# Building a Nanobody Interface on a Charged, Greasy Helical Face

## The chemical problem

The target was an Ada DNA repair metal-binding domain-containing protein from Bacteroidota; the sequence shown may be one domain of it. The binder was a nanobody, a single antibody domain that makes contact mainly through three loops, CDR1 to CDR3. Residues are numbered sequentially along each chain as shown.

Target sequence: MINHKDMGSNSEERRKVIIPLIRKGYITLAGYKKGKIYGLLTCSSGKRMEVENRVFFKNEAEATTNGYRPCGHCMKDKYEHWKREHTSKITR

Starting design: QVQLVESGGGLVQAGGSLRLSCAASGSTVSDYLIGWYRQAPGKQRELVAAIFTDGETLYADSVKGRFTLSRDNAKNTVYLQMNSLKPEDTAVYYCNVASQGDYWGQGTQVTVSS

Folding the sequences together gives this model.
Amino acid sequence: MINHKDMGSNSEERRKVIIPLIRKGYITLAGYKKGKIYGLLTCSSGKRMEVENRVFFKNEAEATTNGYRPCGHCMKDKYEHWKREHTSKITR
Amino acid sequence: QVQLVESGGGLVQAGGSLRLSCAASGSTVSDYLIGWYRQAPGKQRELVAAIFTDGETLYADSVKGRFTLSRDNAKNTVYLQMNSLKPEDTAVYYCNVASQGDYWGQGTQVTVSS
């Protein structure tokens, strides 16, 4: 899990680090740290996130291991599956 | 899971050189994206340099041409060679794996006097 704030002191510096990480496959997903929600790098909901709350993941396994759930907007099918599993565990 | 220990910091005059070491245990250093970070007083922690698993390197613009990252797999260690040091390089330097998120060691202090 990579904290966006640690990648540089301004947007230009952070971009220069993040772009190579994405190109090489070290980052494929973004996360909202306060909400424990992960989603696609292209998700419009993630664009309003504060740098201090944005994290990056290599893959979904890393995101779920860190306790993040799929975004209900850009990963709707995966979110609905996650929601059913958590509802089932609660009712049992 | 992987444990990293930073060393090699100290006091040096401007224009001088230092070599920082990031020694890994519990896992093989070449299996990870390893980064060197620094934090100056009152500033945010920032990435300085990174080495990818394939051996390619990435540098912040402020250190390009002065700092060199290398990996010695036999010693399970990543080195940061810092040349032409400036007072603005004064900071605590940390090494970390990209996947470790919020964990940070004690770091190693680098102080560059003019």
């Amino acid at each position: 899990m990579i904290n966006h704030k640690d990648m540089g002191s301004n947007s230009e510096e952070r971009r220069k680090v993040i772009i190579p990480l994405i190109r090489k496959g070290y980052i494929t997903l973004a996360g909202y740290k306060k909400g424990k929600i992960y989603g696609l790098l292209t998700c419009s909901s993630g664009k309003r996130m504060e740098v201090e709350n944005r994290v990056f993941f290599k893959n979904e396994a890393e995101a779920t291991t860190n306790g993040y759930r799929p975004c209900g907007h850009c990963m709707k099918d995966k979110y609905e599956h996650w929601k059913r599993e958590h509802t089932s565990k609660i009712t049992r | 899971q992987v444990q990293l220990v930073e060393s090699g910091g100290g006091l040096v005059q401007a224009g001088g050189s230092l070599r920082l070491s990031c020694a890994a245990s519990g896992s093989t250093v070449s299996d990870y994206l390893i980064g060197w970070y620094r934090q100056a007083p009152g500033k945010q922690r920032e990435l300085v340099a990174a080495i990818f698993t394939d051996g390619e390197t990435l540098y912040a613009d402020s250190v390009k041409g002065r700092f060199t990252l290398s990996r010695d797999n036999a010693k399970n260690t990543v080195y940061l060679q810092m040349n032409s040091l400036k007072p603005e390089d004064t900071a605590v330097y940390y090494c970390n794996v990209a996947s470790q998120g919020d964990y940070w060691g004690q770091g190693t202090q680098v102080t560059v006097s003019s």

The site mixes two kinds of surface. Target residues M7, V17, P20 and L21 are greasy, and they sit among charged neighbors: K5, K16, K24 and K33 are positive, D6 and E13 negative. The flexible start of the chain (M1, I2, N3) and the loop residue Y26 complete the site. A binder must cover the greasy parts while matching the charges around them.

In the starting model, binder L47 covered M7 and V17, while R45, D54, D61 and D102 formed salt bridges with target D6, K24, K16 and K33. Nothing here was measured in a laboratory: the structures are computed, and each effect was judged by a structure prediction model's score for the interface.

## F52M, D54G and G101Q

The first variant changed two CDR2 residues and one in CDR3. F52 lay against target L21, K24 and Y26, and D54 formed a salt bridge with K24. G101 made backbone hydrogen bonds to M1 and N3.

This variant was far less likely to bind, by the model, so the starting design remained the best design so far. The model gave no placement reliable enough to read contacts from. Losing the negative charge opposite K24 may have contributed, but the three replacements cannot be separated.

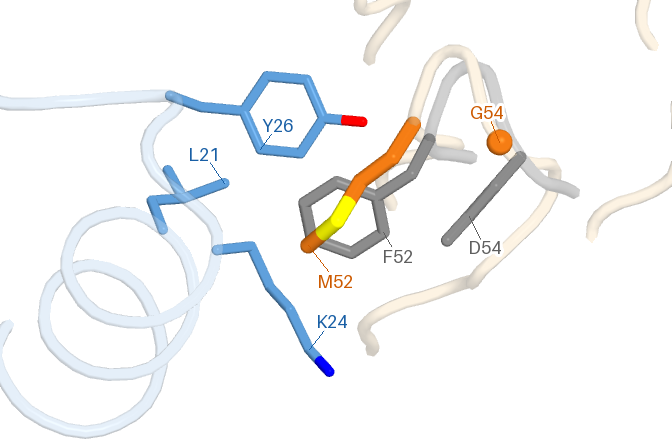
Replacements F52M and D54G near target L21, K24 and Y26, with old side chains gray, new ones orange and target residues blue. Here and below, any dashes link polar atoms that lie close in one sampled model; the text follows the consensus of the predictions, so the two can differ.

## L33F, D54E and L58S

L33, in CDR1, rested on target Y26. D54 paired with K24, and L58, at the end of CDR2, covered V17. The replacements were a bulkier aromatic, a longer acid and a small polar residue.

The variant was much inferior by the score and was set aside. Again, no trustworthy pose emerged. Serine offers little greasy surface to V17, a plausible weakness, though any of the three could be responsible.

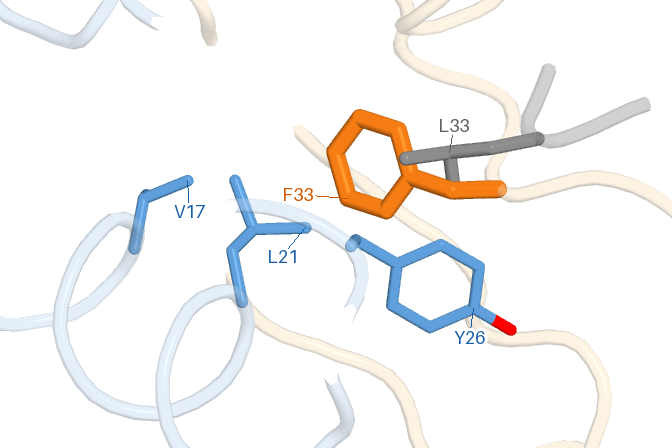
Replacement L33F, with target V17, L21 and Y26.

## F52L

Here F52 was replaced alone, trading an aromatic ring for a smaller, still greasy side chain against L21, K24 and Y26.

Predicted binding was essentially unchanged, and the replacement was not carried forward. L52 kept L21 and Y26 but lost K24. Nearby, binder Y37 gained contact with D6, while L58 shifted from V17 to P20 and L21. Leucine probably sufficed because this spot mainly needs greasy surface.

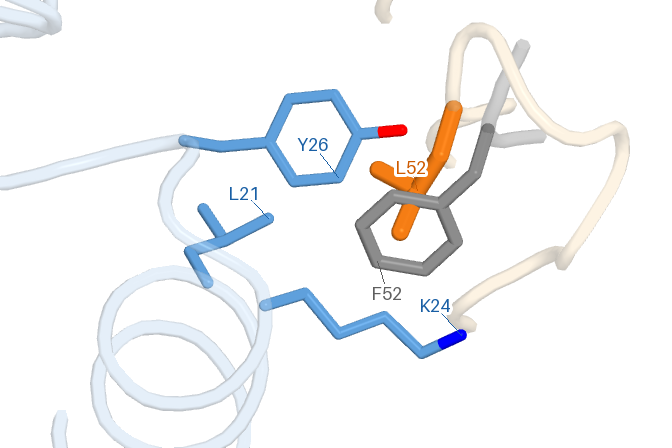
Replacement F52L, with target L21, K24 and Y26.

## L33R, T53S and D54T

L33 touched Y26. T53, in CDR2, hydrogen-bonded to Y26 through both its backbone and its side chain, and D54 held its salt bridge with K24. This variant put a positive charge at 33 and removed a negative one at 54.

It was predicted to diminish binding severely, and the starting design stood. The interface could not be modelled with confidence. Both changes make the binder more positive near a lysine, which may have hurt, but their separate effects are unknown.

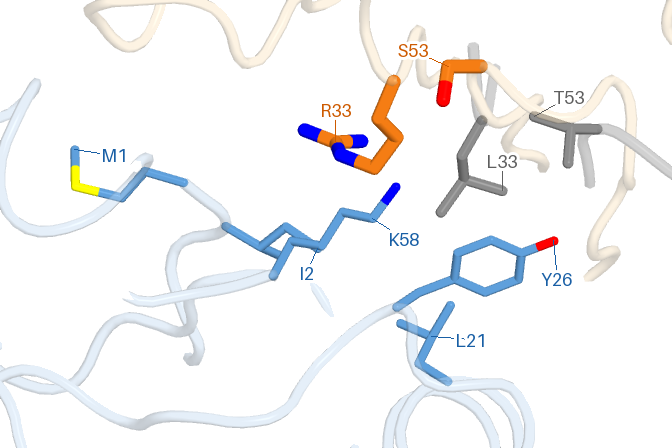
Replacements L33R and T53S, with target M1, I2, L21, Y26 and K58.

## A98M

A98, in CDR3, made a backbone-to-backbone hydrogen bond with M1 and touched I2. Methionine is longer, flexible and greasy.

The variant was expected to enhance affinity by a large margin, and M98 was carried forward. Its side chain reached I2, M7 and L21, although the hydrogen bond with M1 no longer appeared. Y37 also gained contact with D6. The likely reason is the extra greasy surface laid against greasy target residues.

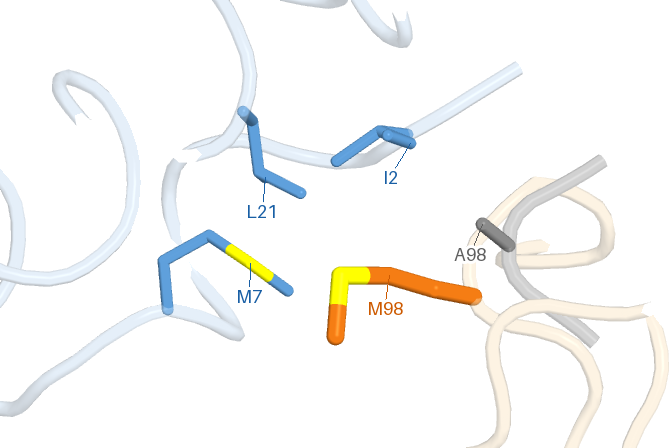
Replacement A98M, with target I2, M7 and L21.

## E56S, S99Y and Q100Y

E56, in CDR2, touched K24 and formed a salt bridge with it. In CDR3, S99 shared a backbone-to-backbone hydrogen bond with M1, and Q100 only grazed that residue. The variant gave up one charge and added two aromatic rings.

It was superior by the score, a clear gain, and all three replacements were kept. S56 still hydrogen-bonded to K24. Y99 retained the bond with M1, covered I2, Y26 and K58, and used its side chain to hydrogen-bond to the backbone of Y26. Y100 made no more of M1 than Q100 had, and M98 lost L21. Y99's larger surface is a plausible source of the gain, but the trio was not separated.

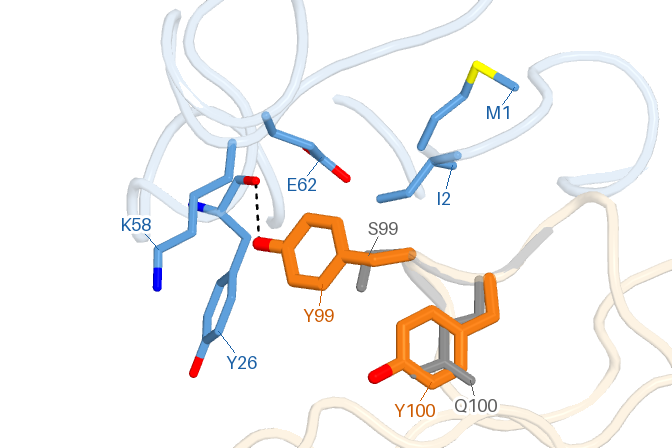
Replacements S99Y and Q100Y, with target M1, I2, Y26, K58 and E62.

## T28S and F52L

T28, in CDR1, had no lasting contact with the target. F52 still met L21, K24 and Y26. F52L now returned in a changed interface, with T28S beside it.

The variant was more likely to bind, by the model, and both replacements were carried forward. L52 kept all three of F52's contacts, and D61 gained contact with E13, including a backbone hydrogen bond. In exchange, T53 lost its backbone hydrogen bond to Y26, and Y99 lost its packing there. F52L alone had made no difference in the starting design, so the gain may depend on T28S, the new surroundings or both. The contacts do not settle it.

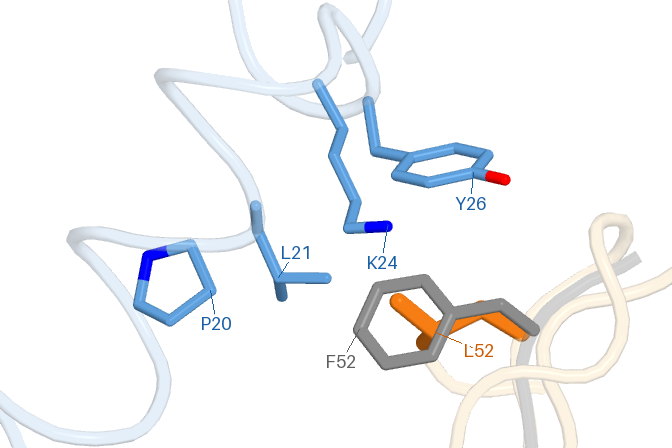
Replacement F52L, with target P20, L21, K24 and Y26.

## G101E

G101 supplied backbone hydrogen bonds to M1 and N3. Glutamate brought bulk and a negative charge to this CDR3 position.

Predicted binding fell sharply, and G101 was retained. E101 touched I2 and hydrogen-bonded to the backbone of N3 through its side chain, but the backbone bonds were gone. It also sat close to target D6, where two negative charges would repel, a likely part of the penalty.

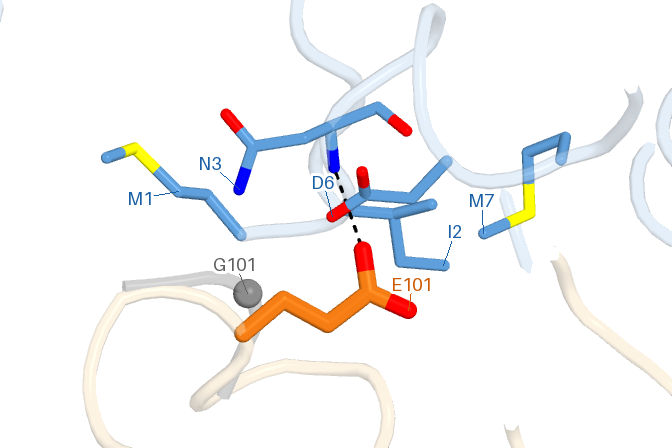
Replacement G101E, with target M1, I2, N3, D6 and M7.

## L33A and L52I

L33 rested on Y26, and L52 on L21, K24 and Y26. One replacement cut the side chain short; the other kept its size but changed its shape.

The variant was expected to reduce affinity greatly, so neither was kept. A33 had no steady contact with the target, and I52 lost K24. L58 also lost V17, although Q44 gained a hydrogen bond to the backbone of K5. Alanine's smaller greasy surface may explain part of the drop, but I52 changed at the same time.

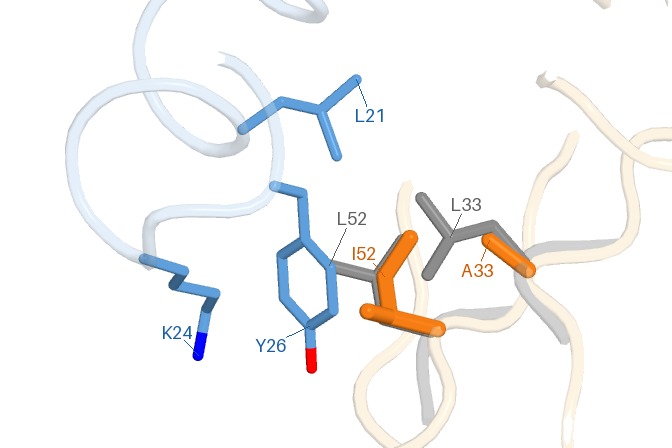
Replacements L33A and L52I, with target L21, K24 and Y26.

## L33I, L52I and Y99F

This variant kept greasy residues at 33 and 52 and removed only the hydroxyl from Y99, which had bonded to the backbone of Y26 and covered I2 and K58.

It was far inferior by the score. I33 still met Y26, but I52 kept only Y26. F99 preserved the backbone bond with M1 and touched more residues, including I27, yet lost the side-chain hydrogen bond. D61's contacts with E13 and G101's bond to N3 also vanished. Phenylalanine cannot replace tyrosine's hydrogen bond, one possible cost among three changes.

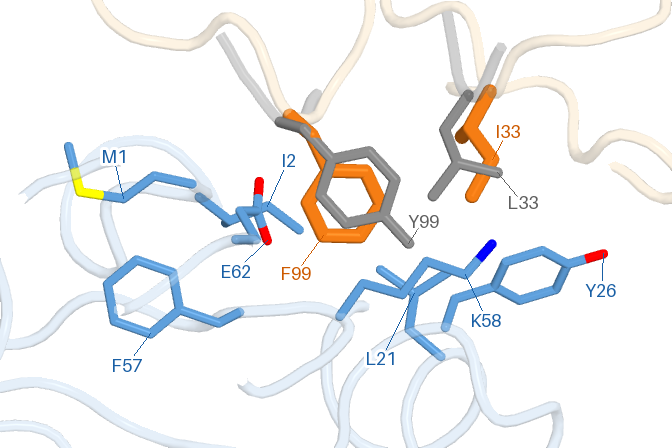
Replacements L33I and Y99F, with target M1, I2, L21, Y26, F57, K58 and E62.

## D54Q, L58D and D102Q

D54 formed a salt bridge with K24 and a backbone hydrogen bond to Y26. L58 covered V17 and P20. D102, late in CDR3, hydrogen-bonded to N3 and paired with K33. Two acids became neutral, and a greasy residue became an acid.

The model predicted much weaker binding, and the best design so far was unchanged. No dependable pose was available. A charge at 58 suits greasy V17 and P20 poorly, a reasonable suspicion that this combination cannot prove.

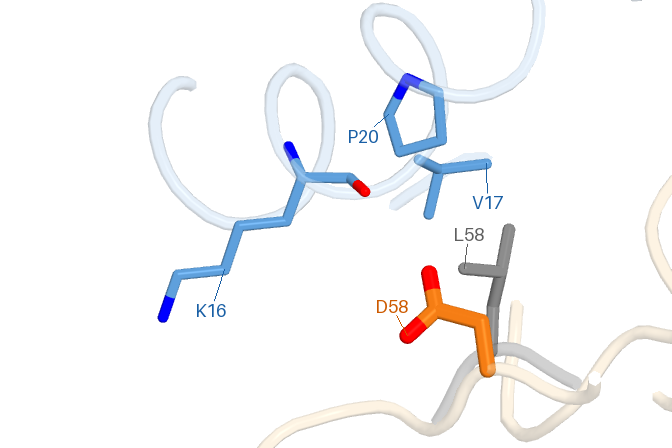
Replacement L58D, laid onto the earlier design's pose, with target K16, V17 and P20.

## L33V and M98Y

L33 touched Y26, while M98 met I2 and M7. Valine is shorter than leucine; tyrosine is bulkier and more rigid than methionine.

This variant was much less likely to bind, by the model, and was dropped. The modelled arrangement was too uncertain to interpret. Tyrosine may fit poorly where flexible methionine had settled, but L33V is an equally open suspect.

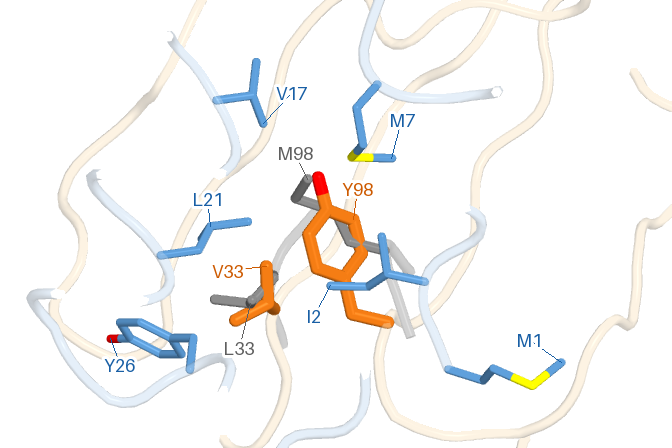
Replacements L33V and M98Y, with target M1, I2, M7, V17, L21 and Y26.

## M98A and Y100Q

This variant restored the starting residues at two CDR3 positions. M98 covered I2 and M7; Y100 only brushed M1.

Predicted binding dropped heavily, so M98 and Y100 stayed. A98 recovered the backbone bond with M1 and kept I2, but lost M7. Q100 grazed M1 much as Y100 had. L58 also lost V17. Alanine's shorter reach is the likelier explanation, in keeping with the earlier gain from A98M, though Y100Q was not tested alone.

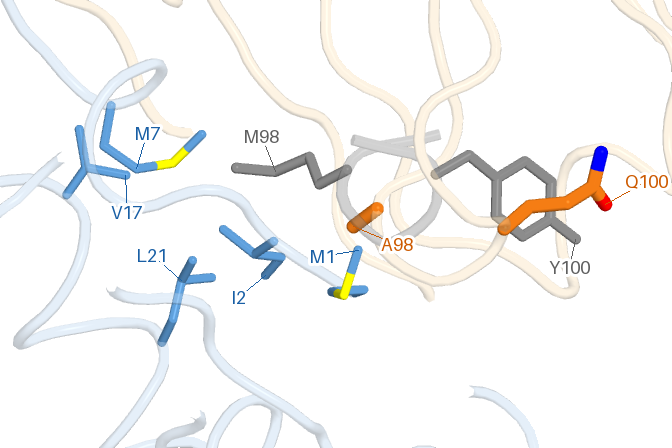
Replacements M98A and Y100Q, with target M1, I2, M7, V17 and L21.

## Y99N

Only Y99 changed here. It had bonded to M1 through its backbone, covered I2 and K58, and hydrogen-bonded to the backbone of Y26 through its side chain.

The variant was inferior by the score, a clear loss though not among the largest. N99 kept the M1 bond and I2, and gained a hydrogen bond to E62, but lost K58 and the bond to Y26. Asparagine is polar but much smaller, so it probably covers too little surface.

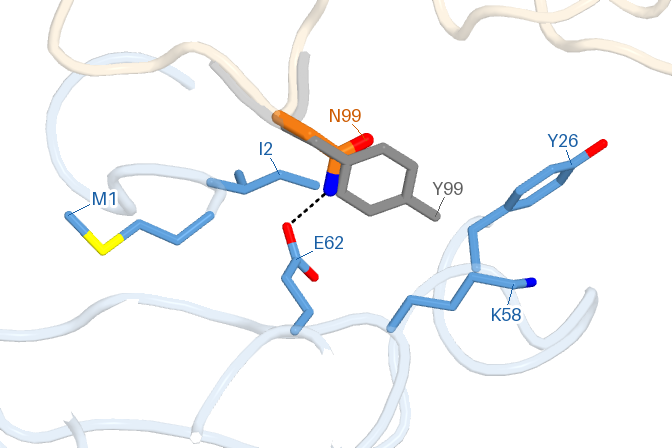
Replacement Y99N, with target M1, I2, Y26, K58 and E62.

## L58S and Y99K

L58 covered V17 and P20, and Y99 held the contacts just described. Serine removed greasy surface, while lysine swapped an aromatic ring for a positive charge.

The pair was predicted to diminish binding drastically, and neither was adopted. No reliable contacts could be read. Lysine at 99 would face the like charge of K58, a possible problem, but L58S may matter as much.

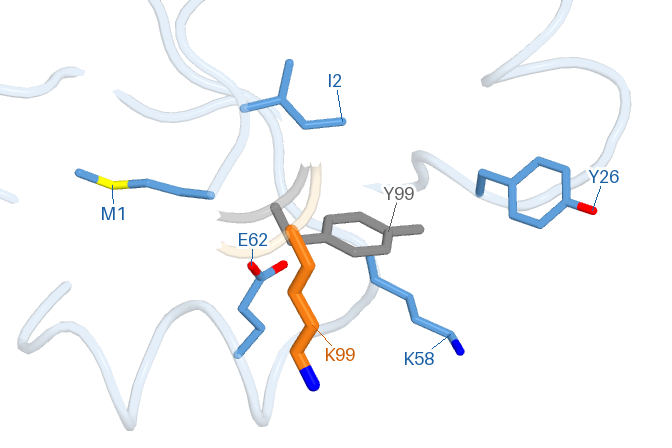
Replacement Y99K, laid onto the earlier design's pose, with target M1, I2, Y26, K58 and E62.

## D102Q

D102 hydrogen-bonded to N3 and formed a salt bridge with K33. Glutamine removed the charge but kept the ability to hydrogen-bond.

The score barely distinguished the two designs, and D102 was retained. Q102 left N3 and K33, touching M1 and hydrogen-bonding to N66 instead. These new contacts may have compensated for the lost salt bridge.

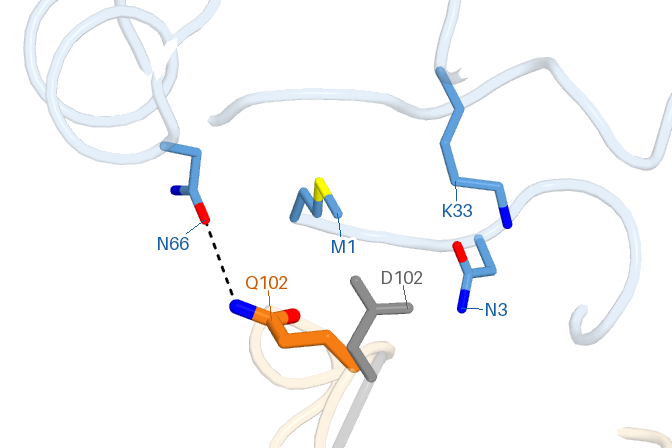
Replacement D102Q, with target M1, N3, K33 and N66.

## D54L, Y99D and G101A

D54 paired with K24, Y99 covered I2 and K58, and G101 made backbone bonds to M1 and N3. The variant removed a charge at 54, placed one at 99 and added a methyl group at 101.

It was expected to reduce affinity greatly and was rejected. The model settled on no credible pose. Leucine cannot form a salt bridge with K24, which may have contributed, but three changes leave the cause open.

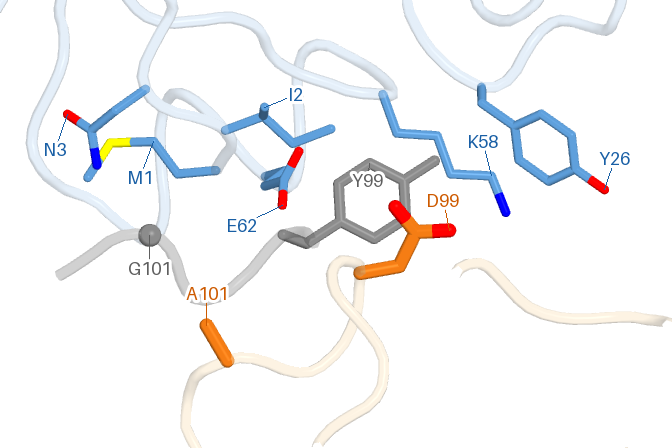
Replacements Y99D and G101A, with target M1, I2, N3, Y26, K58 and E62.

## Y99P

Y99 was again changed alone, this time to rigid proline.

By the model, binding became far less likely, and Y99 stayed. The pose was too doubtful to show which contacts survived. Proline lacks tyrosine's aromatic ring and hydroxyl, a likely handicap here.

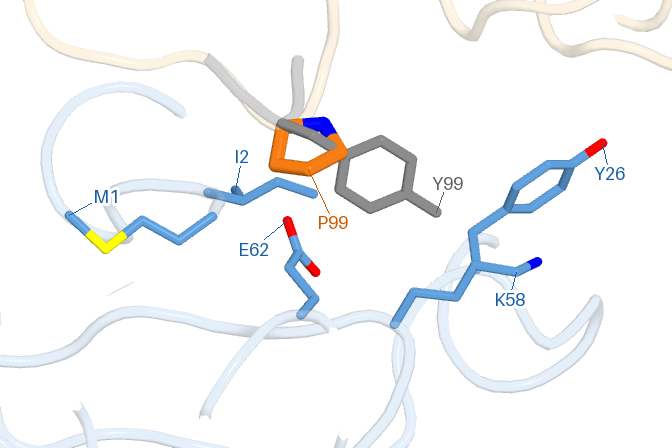
Replacement Y99P, with target M1, I2, Y26, K58 and E62.

## D54E and D102A

D54 held K24 by a salt bridge and Y26 by a backbone hydrogen bond. D102 engaged N3 and K33. One replacement lengthened an acid; the other removed one.

The variant was far inferior by the score, leaving the best design so far in place. E54 kept the salt bridge but lost the bond to Y26, and A102 had no steady contact. L58 moved from V17 to L21, and D61 lost E13. Unlike glutamine, alanine's side chain cannot hydrogen-bond, which may matter at 102, but D54E could also be to blame.

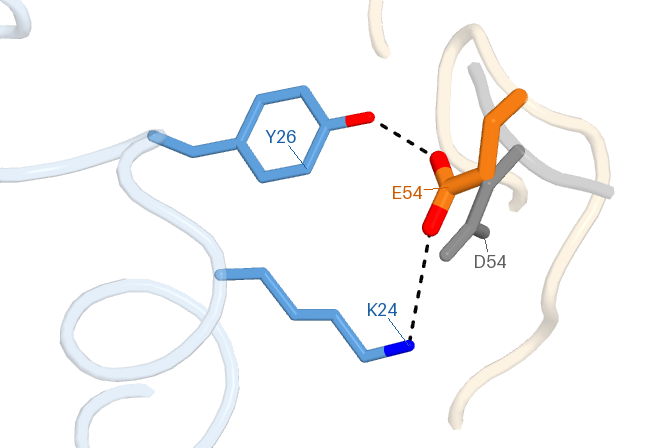
Replacement D54E, with target K24 and Y26.

## The overall best design

The overall best was the design carrying T28S, F52L, E56S, A98M, S99Y and Q100Y. Its predicted gain over the starting design was large.

Final design: QVQLVESGGGLVQAGGSLRLSCAASGSSVSDYLIGWYRQAPGKQRELVAAILTDGSTLYADSVKGRFTLSRDNAKNTVYLQMNSLKPEDTAVYYCNVMYYGDYWGQGTQVTVSS

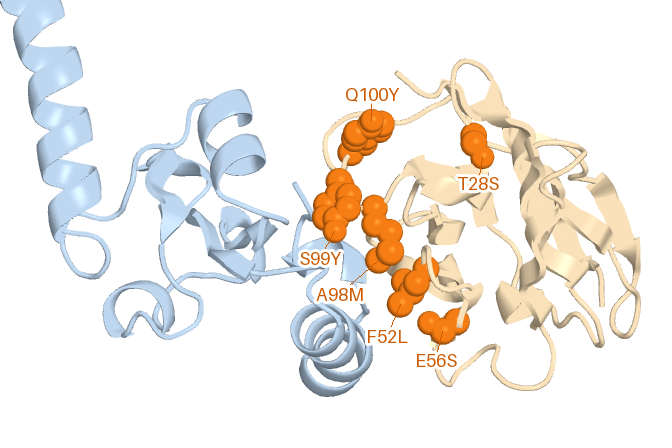
The whole final complex, with the target pale blue, the binder pale orange and the side chains that differ from the start shown as orange spheres.

## What this target wants from a binder

The predictions favor a long, flexible, greasy side chain at 98, where methionine covers target I2 and M7. A98M has the clearest support, having brought a large gain alone. At 99 they favor tyrosine, which joins aromatic surface to a hydrogen bond with the backbone of Y26. Asparagine and proline each lost ground there alone.

Position 101 favors glycine, whose backbone bonds to M1 and N3; glutamate alone was costly. At 52, leucine can replace phenylalanine, while methionine and isoleucine appeared only in losing combinations. Leucine at 33 and 58, facing Y26 and the V17–P20 patch, also seems worth keeping, as does aspartate at 54, opposite K24. Every change at these three positions lost, but always in company, so the support is indirect. Position 102 is more tolerant: glutamine matched aspartate, while alanine fell only alongside D54E.

The things to avoid are bulk or negative charge at 101 and small or rigid replacements at 99. Polar or charged residues facing the greasy patch are a reasonable further caution, though not isolated here. The separate contributions of S28, S56 and Y100 remain unresolved.